# Designing a minibinder against a Campylobacter HicB antitoxin

The target was a type II toxin-antitoxin system HicB family antitoxin from Campylobacter sp., possibly a single domain of it.

Target sequence: MKDLAYYMSLPYEIKVKKLSKEEGGGFGAQMPIFEPFALFFGQGESEAEAIEDLWQAFAAHVEDALKHGDFIPEPTKPLSKNYAIAMKTNIMEQIDKEASRLGISRSALIAVGIQDYIKRNSI

Starting binder sequence: MRLVKVSHVRLPPDADEVDVDEIIEDLRRRFRRQLAEILDDDVEPRRLGDNRYLFDNGVRLEYRRVRNGAIFRFYRE

Modelled complex:
């Protein structure tokens, strides 16, 4: 079962920037992979403080998402290649519609769906 | 109803109430493109209940207080 500790261990990319005076100054931090799904950020007087604040916001988000059964994106590092497949148009249209609804790529949805099928059909 | 976005906002520990208008404007400053996907610049909230709001474009907001802020959940339909 994937819990908070599982997600806290994953290598999410963090983007840190110096904030303008209008943004409140100091530093801000965020995780770009979450942009289609969630808006949370960390802020602090230093980059380190902003990152620590970000992890607290991330933990709160993950806890809420787990409680509601919401999708939580995971960073991936596997090598990827382009593959060509023949697929019925109506099936691909269903995949594209669902991917758009979730805010992820066609490839990401296909991978998640197949991994889920494989998991359900293993002992 | 369909969940379209979740936002985590910080509130002062001693805040008595959640100023939804101010929070939405702060989110527009920080996440302009992402928030525009669900709320155009001129869309205003109208309160439906204690922690529930309806925007002019039909988006619904439910929020709850958490230790250092609030979690805003946006729904469509």
């Amino acid at each position: 079962m994937k819990d908070l500790a599982y997600y806290m261990s994953l290598p999410y990319e963090i983007k840190v920037k110096k904030l303008s005076k209008e943004e409140g100054g100091g530093f801000g931090a965020q995780m770009p992979i979450f942009e289609p799904f969630a808006l949370f950020f960390g802020q602090g007087e230093s980059e380190a403080e902003a990152i620590e604040d970000l992890w607290q916001a991330f933990a709160a988000h993950v806890e809420d998402a787990l409680k509601h059964g919401d999708f939580i994106p995971e960073p991936t590092k596997p090598l990827s290649k382009n593959y060509a497949i023949a697929m019925k148009t109506n099936i691909m249209e269903q995949i594209d519609k669902e991917a758009s609804r979730l805010g992820i790529s066609r490839s990401a949805l296909i991978a998640v769906g197949i991994q889920d099928y494989i998991k359900r059909n293993s002992i | 109803m369909r969940l379209v976005k979740v936002s985590h906002v910080r509130l002062p520990p001693d805040a008595d109430e959640v100023d939804v208008d101010e929070i939405i404007e702060d989110l527009r400053r920080r996440f302009r493109r992402q928030l525009a996907e669900i709320l155009d610049d001129d869309v205003e909230p109208r309160r439906l209940g204690d922690n529930r709001y309806l925007f002019d474009n039909g988006v619904r907001l439910e929020y709850r207080r958490v230790r250092n802020g609030a979690i805003f959940r946006f729904y469509r339909e």

All structures and binding outcomes described here were computed, not measured.

## Trial 1: R2E/Q34D

R2E/Q34D was predicted to diminish binding relative to the starting design. Q34, on the binder's second helix, had hydrogen-bonded to target E35 and rested against target L39. The shorter aspartate lost both interactions and put a negative charge beside E35, probably causing repulsion. Binder position 2 made no lasting target contact before or after. Neither mutation was kept.

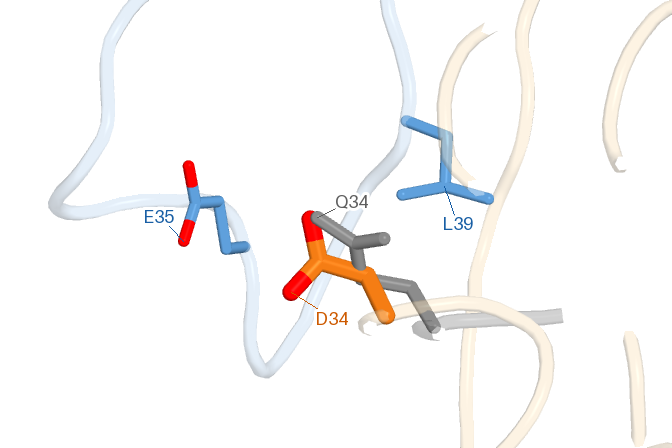
Q34D is shown with the old side chain in gray, the new one in orange, and target E35 and L39 in blue. These views use one predicted model apiece and draw its polar contacts as dashes; the description keeps to bonds found in a majority of the models.

## Trial 2: K5R/D26V

K5R/D26V gave a predicted gain, and this variant became the best design so far. On the binder's first strand, R5 retained the lysine's hydrogen bonds to the backbone of target E35 and P36, while trading packing on target L39 for P36. On the first helix, D26 had lacked a stable partner, whereas V26 lay against target F41, a plausible match of two nonpolar side chains. Binder R10 also gained a hydrogen bond to target Q56, while binder S7 lost one to the L39 backbone. The two mutations' contributions could not be separated.

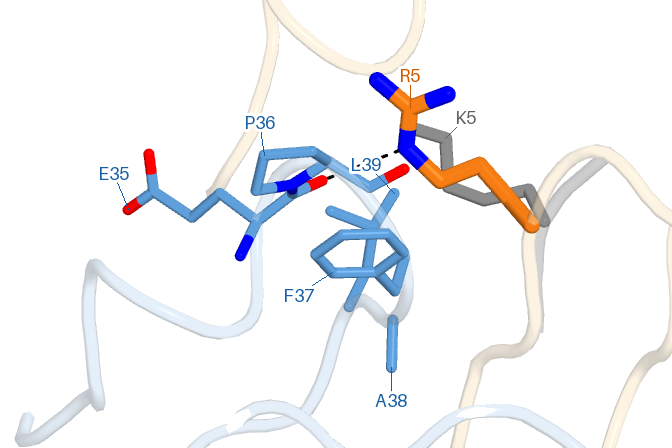
K5R is shown with target E35, P36, F37, A38 and L39.

## Trial 3: H8I/R30N

With H8I/R30N, predicted binding was reduced, and the pair was dropped. Binder position 8 kept its backbone hydrogen bond to target L39, but its side chain moved from target A57 and A60 to F40 and H61. On the binder's first helix, N30 still touched target F41 but lost the arginine's contact with target L19 and hydrogen bond to target Q43. Asparagine may have been too short to span that patch, though the isoleucine could also have contributed.

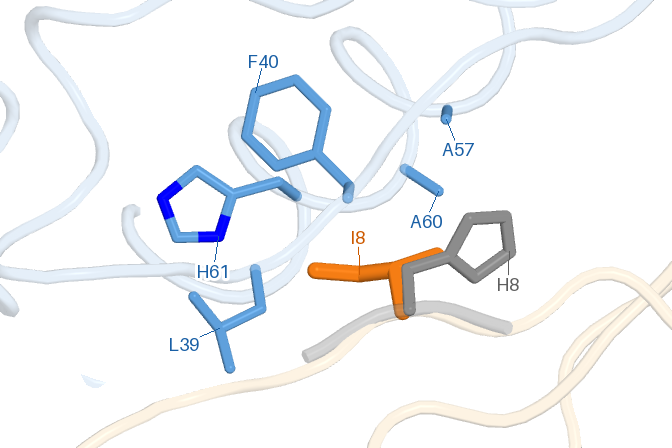
H8I is shown with target L39, F40, A57, A60 and H61.

## Trial 4: R10G/R64L

R10G/R64L produced a large predicted loss and was discarded. Binder R10 had formed a salt bridge with target D53 and a hydrogen bond with target Q56. Binder R64, on the fourth strand, had paired with target D64, despite the nearby positive charge of target K67. Neither replacement held a target contact, suggesting that at least one of these charge pairs mattered. Glycine may also have loosened the first strand.

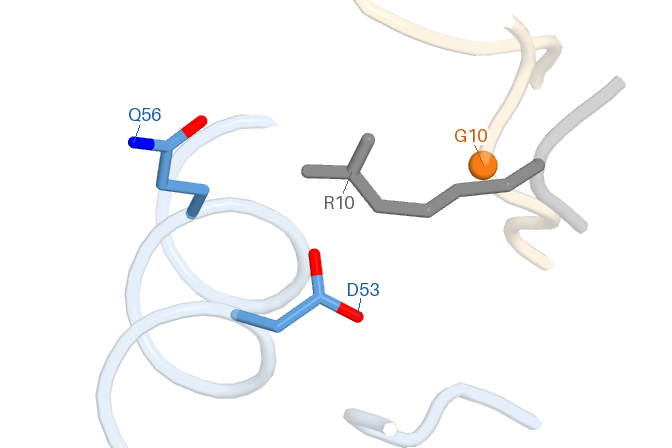
R10G appears beside target D53 and Q56.

## Trial 5: A70V

A70V left predicted binding essentially unchanged and was not adopted. Neither alanine nor valine at this site on the binder's fifth strand engaged the target consistently, so the added bulk apparently had nothing to act on.

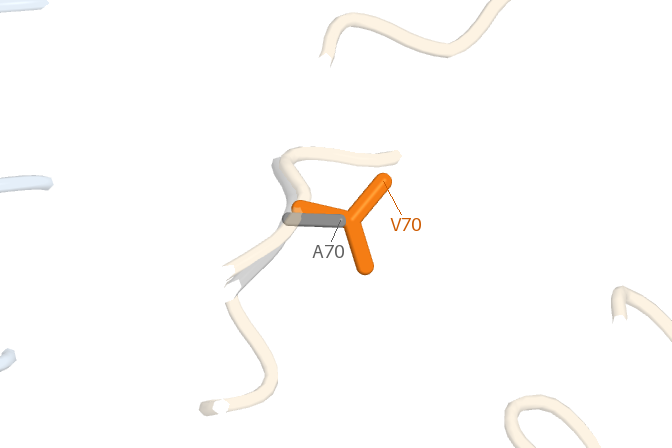
A70V is shown with no target residue near enough to be drawn.

## Trial 6: R10Y/L35S

R10Y/L35S was expected to hurt binding severely and was rejected. The variant could not be placed reliably on the target, so its new contacts were unknown. Tyrosine lacked the charge behind binder R10's salt bridge to target D53. L35, on the binder's second helix, had only grazed target L39, but a polar serine there might have disturbed the binder's own packing.

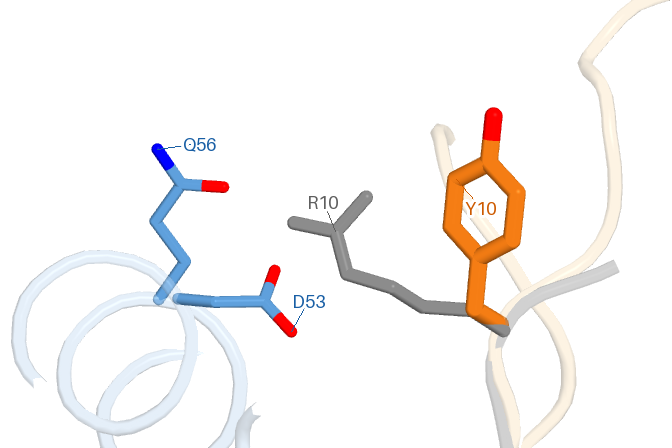
R10Y is shown near target D53 and Q56, with the variant laid onto the earlier design's pose.

## Trial 7: R29H

R29H alone led to a predicted loss, so the arginine stayed. Both side chains, on the binder's first helix, merely brushed target E22 and E23. Elsewhere, binder R30 gained contact with E23 and binder R10 lost its hydrogen bond to target Q56. Weaker attraction to the two glutamates was one possible cause, but the direct contacts explained little.

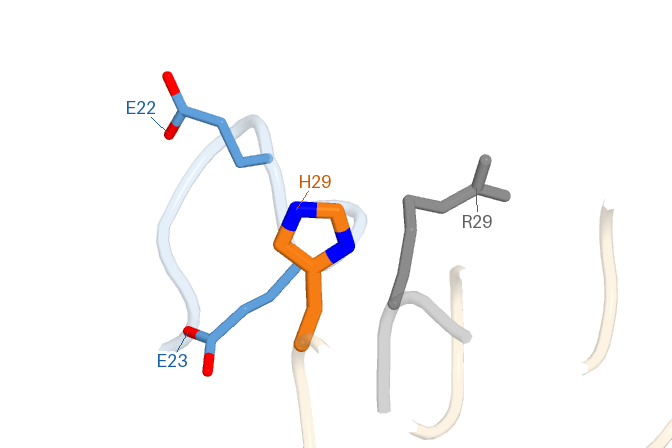
R29H appears with target E22 and E23.

## Trial 8: F31E/R73G

Predicted binding fell sharply with F31E/R73G, which was set aside. No dependable model of the complex emerged, leaving only the old contacts as a guide. F31, in a binder loop, had nestled against target L39, F40 and F41, a hydrophobic stretch probably ill suited to glutamate. R73, on the binder's fifth strand, had formed salt bridges with target D64 and D70 and leaned on target H68. Glycine had no side chain to take over those roles.

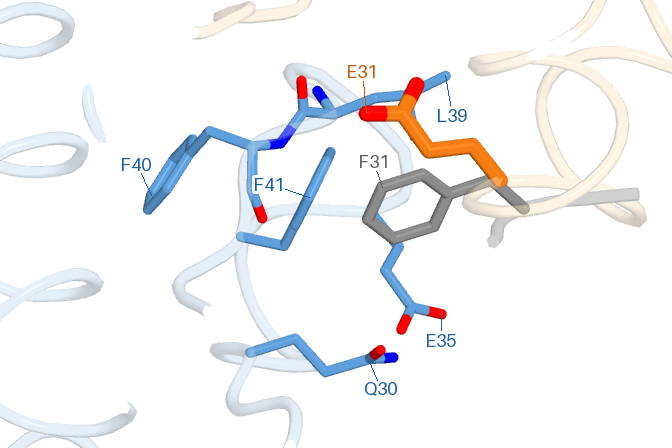
F31E is overlaid on the earlier design's pose, with target Q30, E35, L39, F40 and F41.

## Trial 9: V4F/R73E

V4F/R73E was predicted to diminish binding greatly and was not kept. Binder E73 replaced the arginine's salt bridges with a like charge near target D64. The binder shifted, and its R5 lost the hydrogen bonds to the backbone of target E35 and P36. New contacts did form: F4 on the first strand met target L39, where valine had only skimmed target P36, and binder S7 paired with the L39 backbone. These apparently could not offset the charge mismatch and lost bonds.

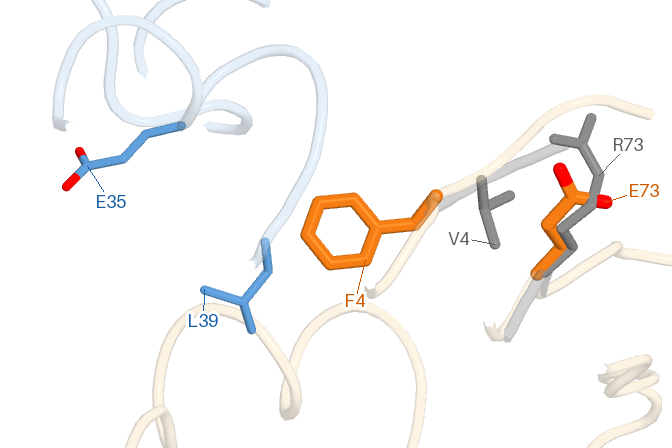
R73E and V4F are shown with target E35 and L39, the old binder laid onto the new pose.

## Trial 10: R29E/R64L

A large predicted loss followed R29E/R64L, and both arginines were retained. The variant's position on the target was too uncertain for contacts to be read. Leucine could not supply binder R64's salt bridge to target D64, and glutamate introduced negative charge at a site that had bordered target E22 and E23. Both changes plausibly worsened the fit to an acidic surface.

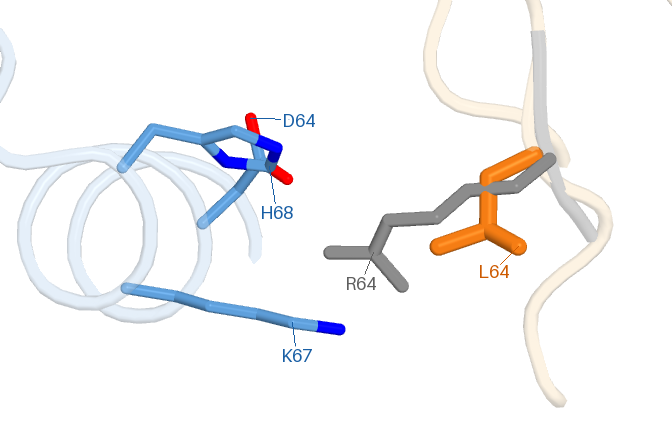
R64L is superimposed on the earlier design's pose, with target D64, K67 and H68.

## Trial 11: S7A

S7A was predicted to boost binding and joined K5R/D26V in the best design so far. On the binder's first strand, serine had packed against target L39, whereas alanine touched it only lightly. The neighbors adjusted: binder R5 reached L39, and binder H8 left target A57 and A60 to contact target F40 and hydrogen-bond to target H61. Binder R10 lost its bond to target Q56. The benefit belonged to this one mutation but seemed indirect, perhaps arising from how the strand settled.

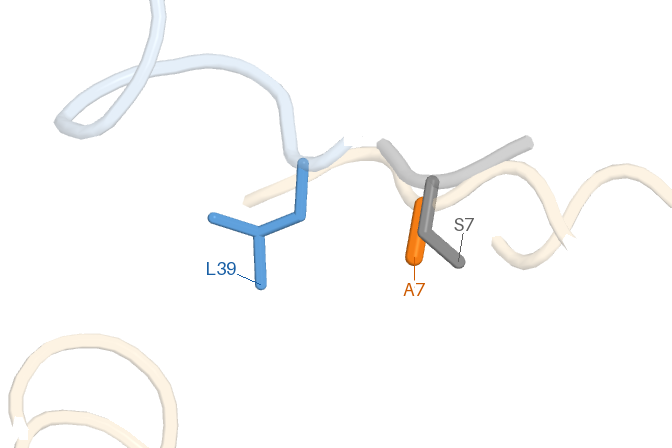
S7A is shown next to target L39.

## Trial 12: R10S/R29H

R10S/R29H reduced predicted binding and was not carried forward. Binder R10 had held target D53 through a salt bridge and a hydrogen bond to its backbone, but serine scarcely reached it. Binder H29 now rested on target E23, and binder H8 swung from target F40 and H61 back to A57 and A60. The missing charge pair was a likely cost, although R29H had already been unfavorable alone.

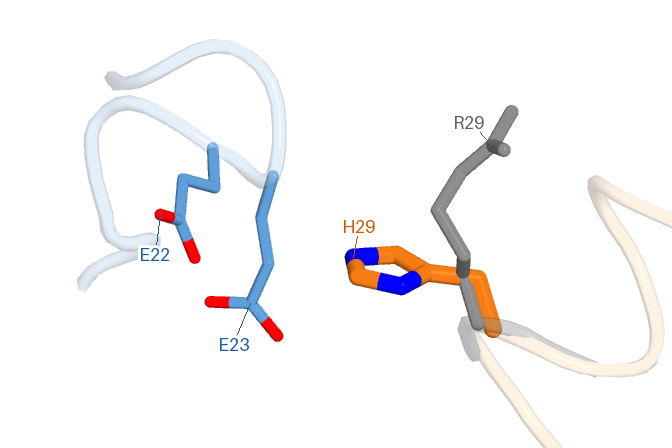
R29H is shown alongside target E22 and E23.

## Trial 13: V4K

V4K was expected to hurt binding, so valine remained. On the binder's first strand, V4 had made only glancing contact with target P36, and lysine was similarly marginal against P36 and F37. Neighboring binder R5 lost its packing on target L39, but these small changes did not clearly account for the result.

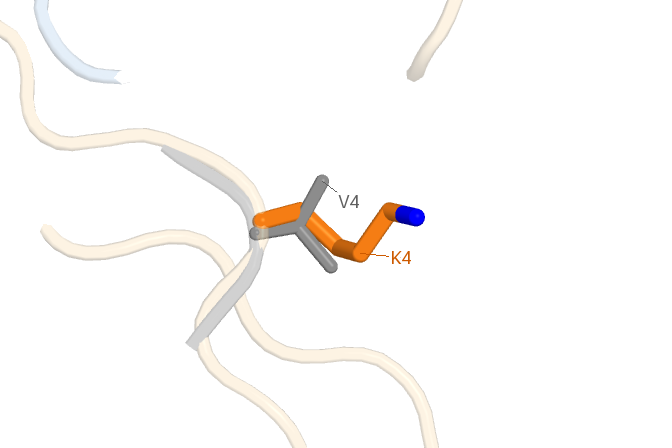
V4K is shown with the old binder laid onto the new pose and no target residue close enough to draw.

## Trial 14: Q34K/R64Q

For Q34K/R64Q, predicted binding was much reduced, and the pair was rejected. Binder K34 still lay against target E35 and L39 but lost the glutamine's hydrogen bond, and its positive charge yielded no salt bridge in return. Binder Q64 hardly touched target D64, giving up the arginine's salt bridge. Binder R5 also lost its bond to the E35 backbone. Together these losses presumably outweighed binder R10's regained contacts with target D53 and Q56.

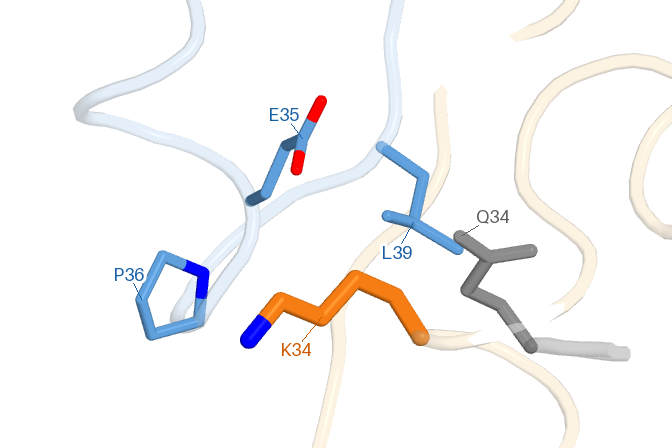
Q34K appears with target E35, P36 and L39.

## Trial 15: H8Y/R10K

H8Y/R10K improved predicted binding, and both mutations entered the best design so far. Binder Y8 preserved the backbone hydrogen bond to target L39 and lay against target A57 and A60, in place of the histidine's contacts with target F40 and H61. Those small helical alanines may have offered a good surface for a broad ring. Binder K10 kept the salt bridge to target D53 without the arginine's bond to its backbone, suggesting that charge was the main requirement. Binder A7 also settled against L39. Neither mutation was tested alone.

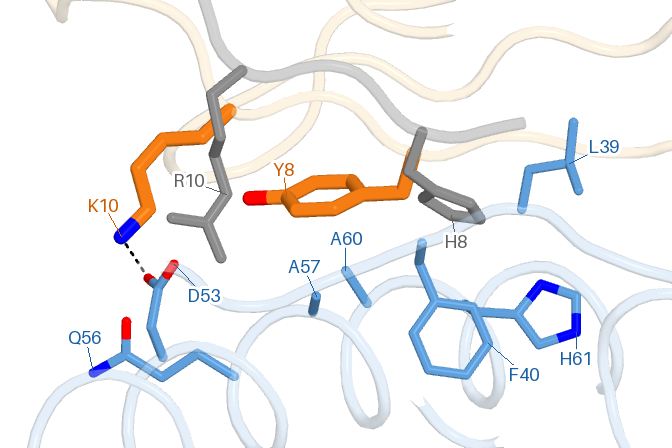
H8Y and R10K are shown with target L39, F40, D53, Q56, A57, A60 and H61.

## Trial 16: A7W/Y8I

A7W/Y8I brought a large predicted loss and was discarded. Binder W7 contacted target L39, as alanine had. Binder I8 kept the backbone pairing and the contact with target A60, but exchanged target A57 for F40 and H61. Binder R30 gained a hydrogen bond to target Q43, yet binder R5, V26 and F31 lost their packing on target L39, F41 and E35, respectively. The bulky tryptophan may have crowded the interface, although isoleucine at position 8 had also featured in an earlier predicted loss.

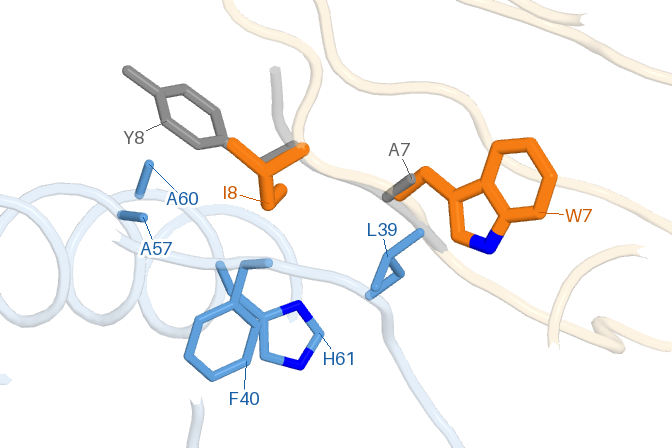
Y8I and A7W appear with target L39, F40, A57, A60 and H61.

## Trial 17: R5K/R60L

R5K/R60L made no appreciable difference to predicted binding and was not adopted. Binder K5 kept the hydrogen bonds to the backbone of target E35 and P36 and still lay along target F37 and L39, losing only the packing on P36. Binder position 60, on the fourth strand, had no persistent target contact in either form. Lysine and arginine therefore seemed about equally suitable at position 5.

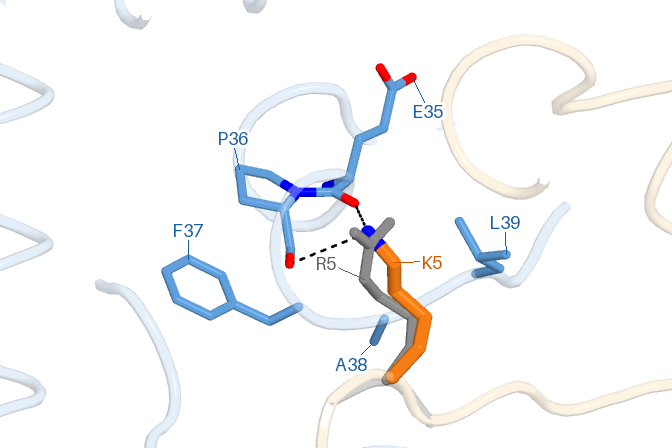
R5K is shown with target E35, P36, F37, A38 and L39, the old binder laid onto the new pose.

## The final design

The best design overall came from trial 15 and carried K5R/S7A/H8Y/R10K/D26V. Its predicted binding was greatly improved over the start, and its interface was modelled with confidence.

Final binder sequence: MRLVRVAYVKLPPDADEVDVDEIIEVLRRRFRRQLAEILDDDVEPRRLGDNRYLFDNGVRLEYRRVRNGAIFRFYRE

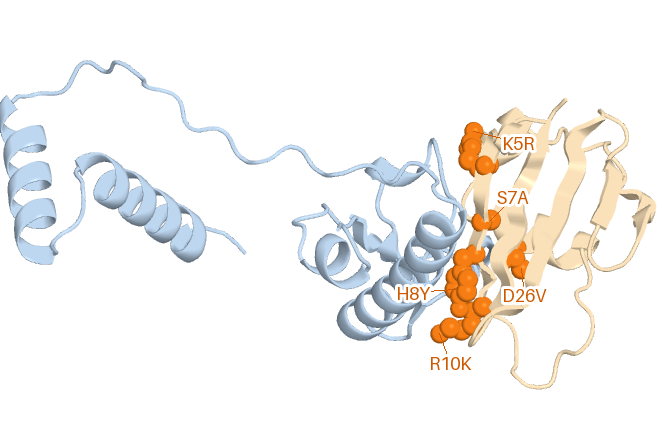
The whole final complex is shown with the target in pale blue, the binder in pale orange, and side chains that differ from the start as orange spheres.

## What this target wants from a binder

The predictions favored a binder whose first strand paired with the target backbone, through binder V6 with target F37 and L39, and binder Y8 with L39. Along that strand they favored a long, positive side chain at position 5, a small alanine at 7, and tyrosine at 8 against target A57 and A60, though tyrosine was tested only alongside K10.

The target's hydrophobic L39, F40 and F41 were covered by binder F31, with nonpolar V26 and the long R30 side chain also meeting F41. At the edge of this patch, the preferred designs kept binder Q34, a neutral hydrogen-bond partner for target E35.

Opposite the target's acidic residues, the predictions favored positive charge: binder lysine or arginine at 10 for target D53, binder R64 for target D64, and binder R73 for target D64 and D70. Every variant that removed one of these charges had reduced predicted binding, although each carried a second mutation.

The predictions argued against stripping those charges, against acidic residues at binder positions 29, 31, 34 and 73, and against tryptophan at 7 or isoleucine at 8, all on the evidence of paired mutations. V4K and R29H were each unfavorable alone, so even binder positions with only slight target contact were not free to change.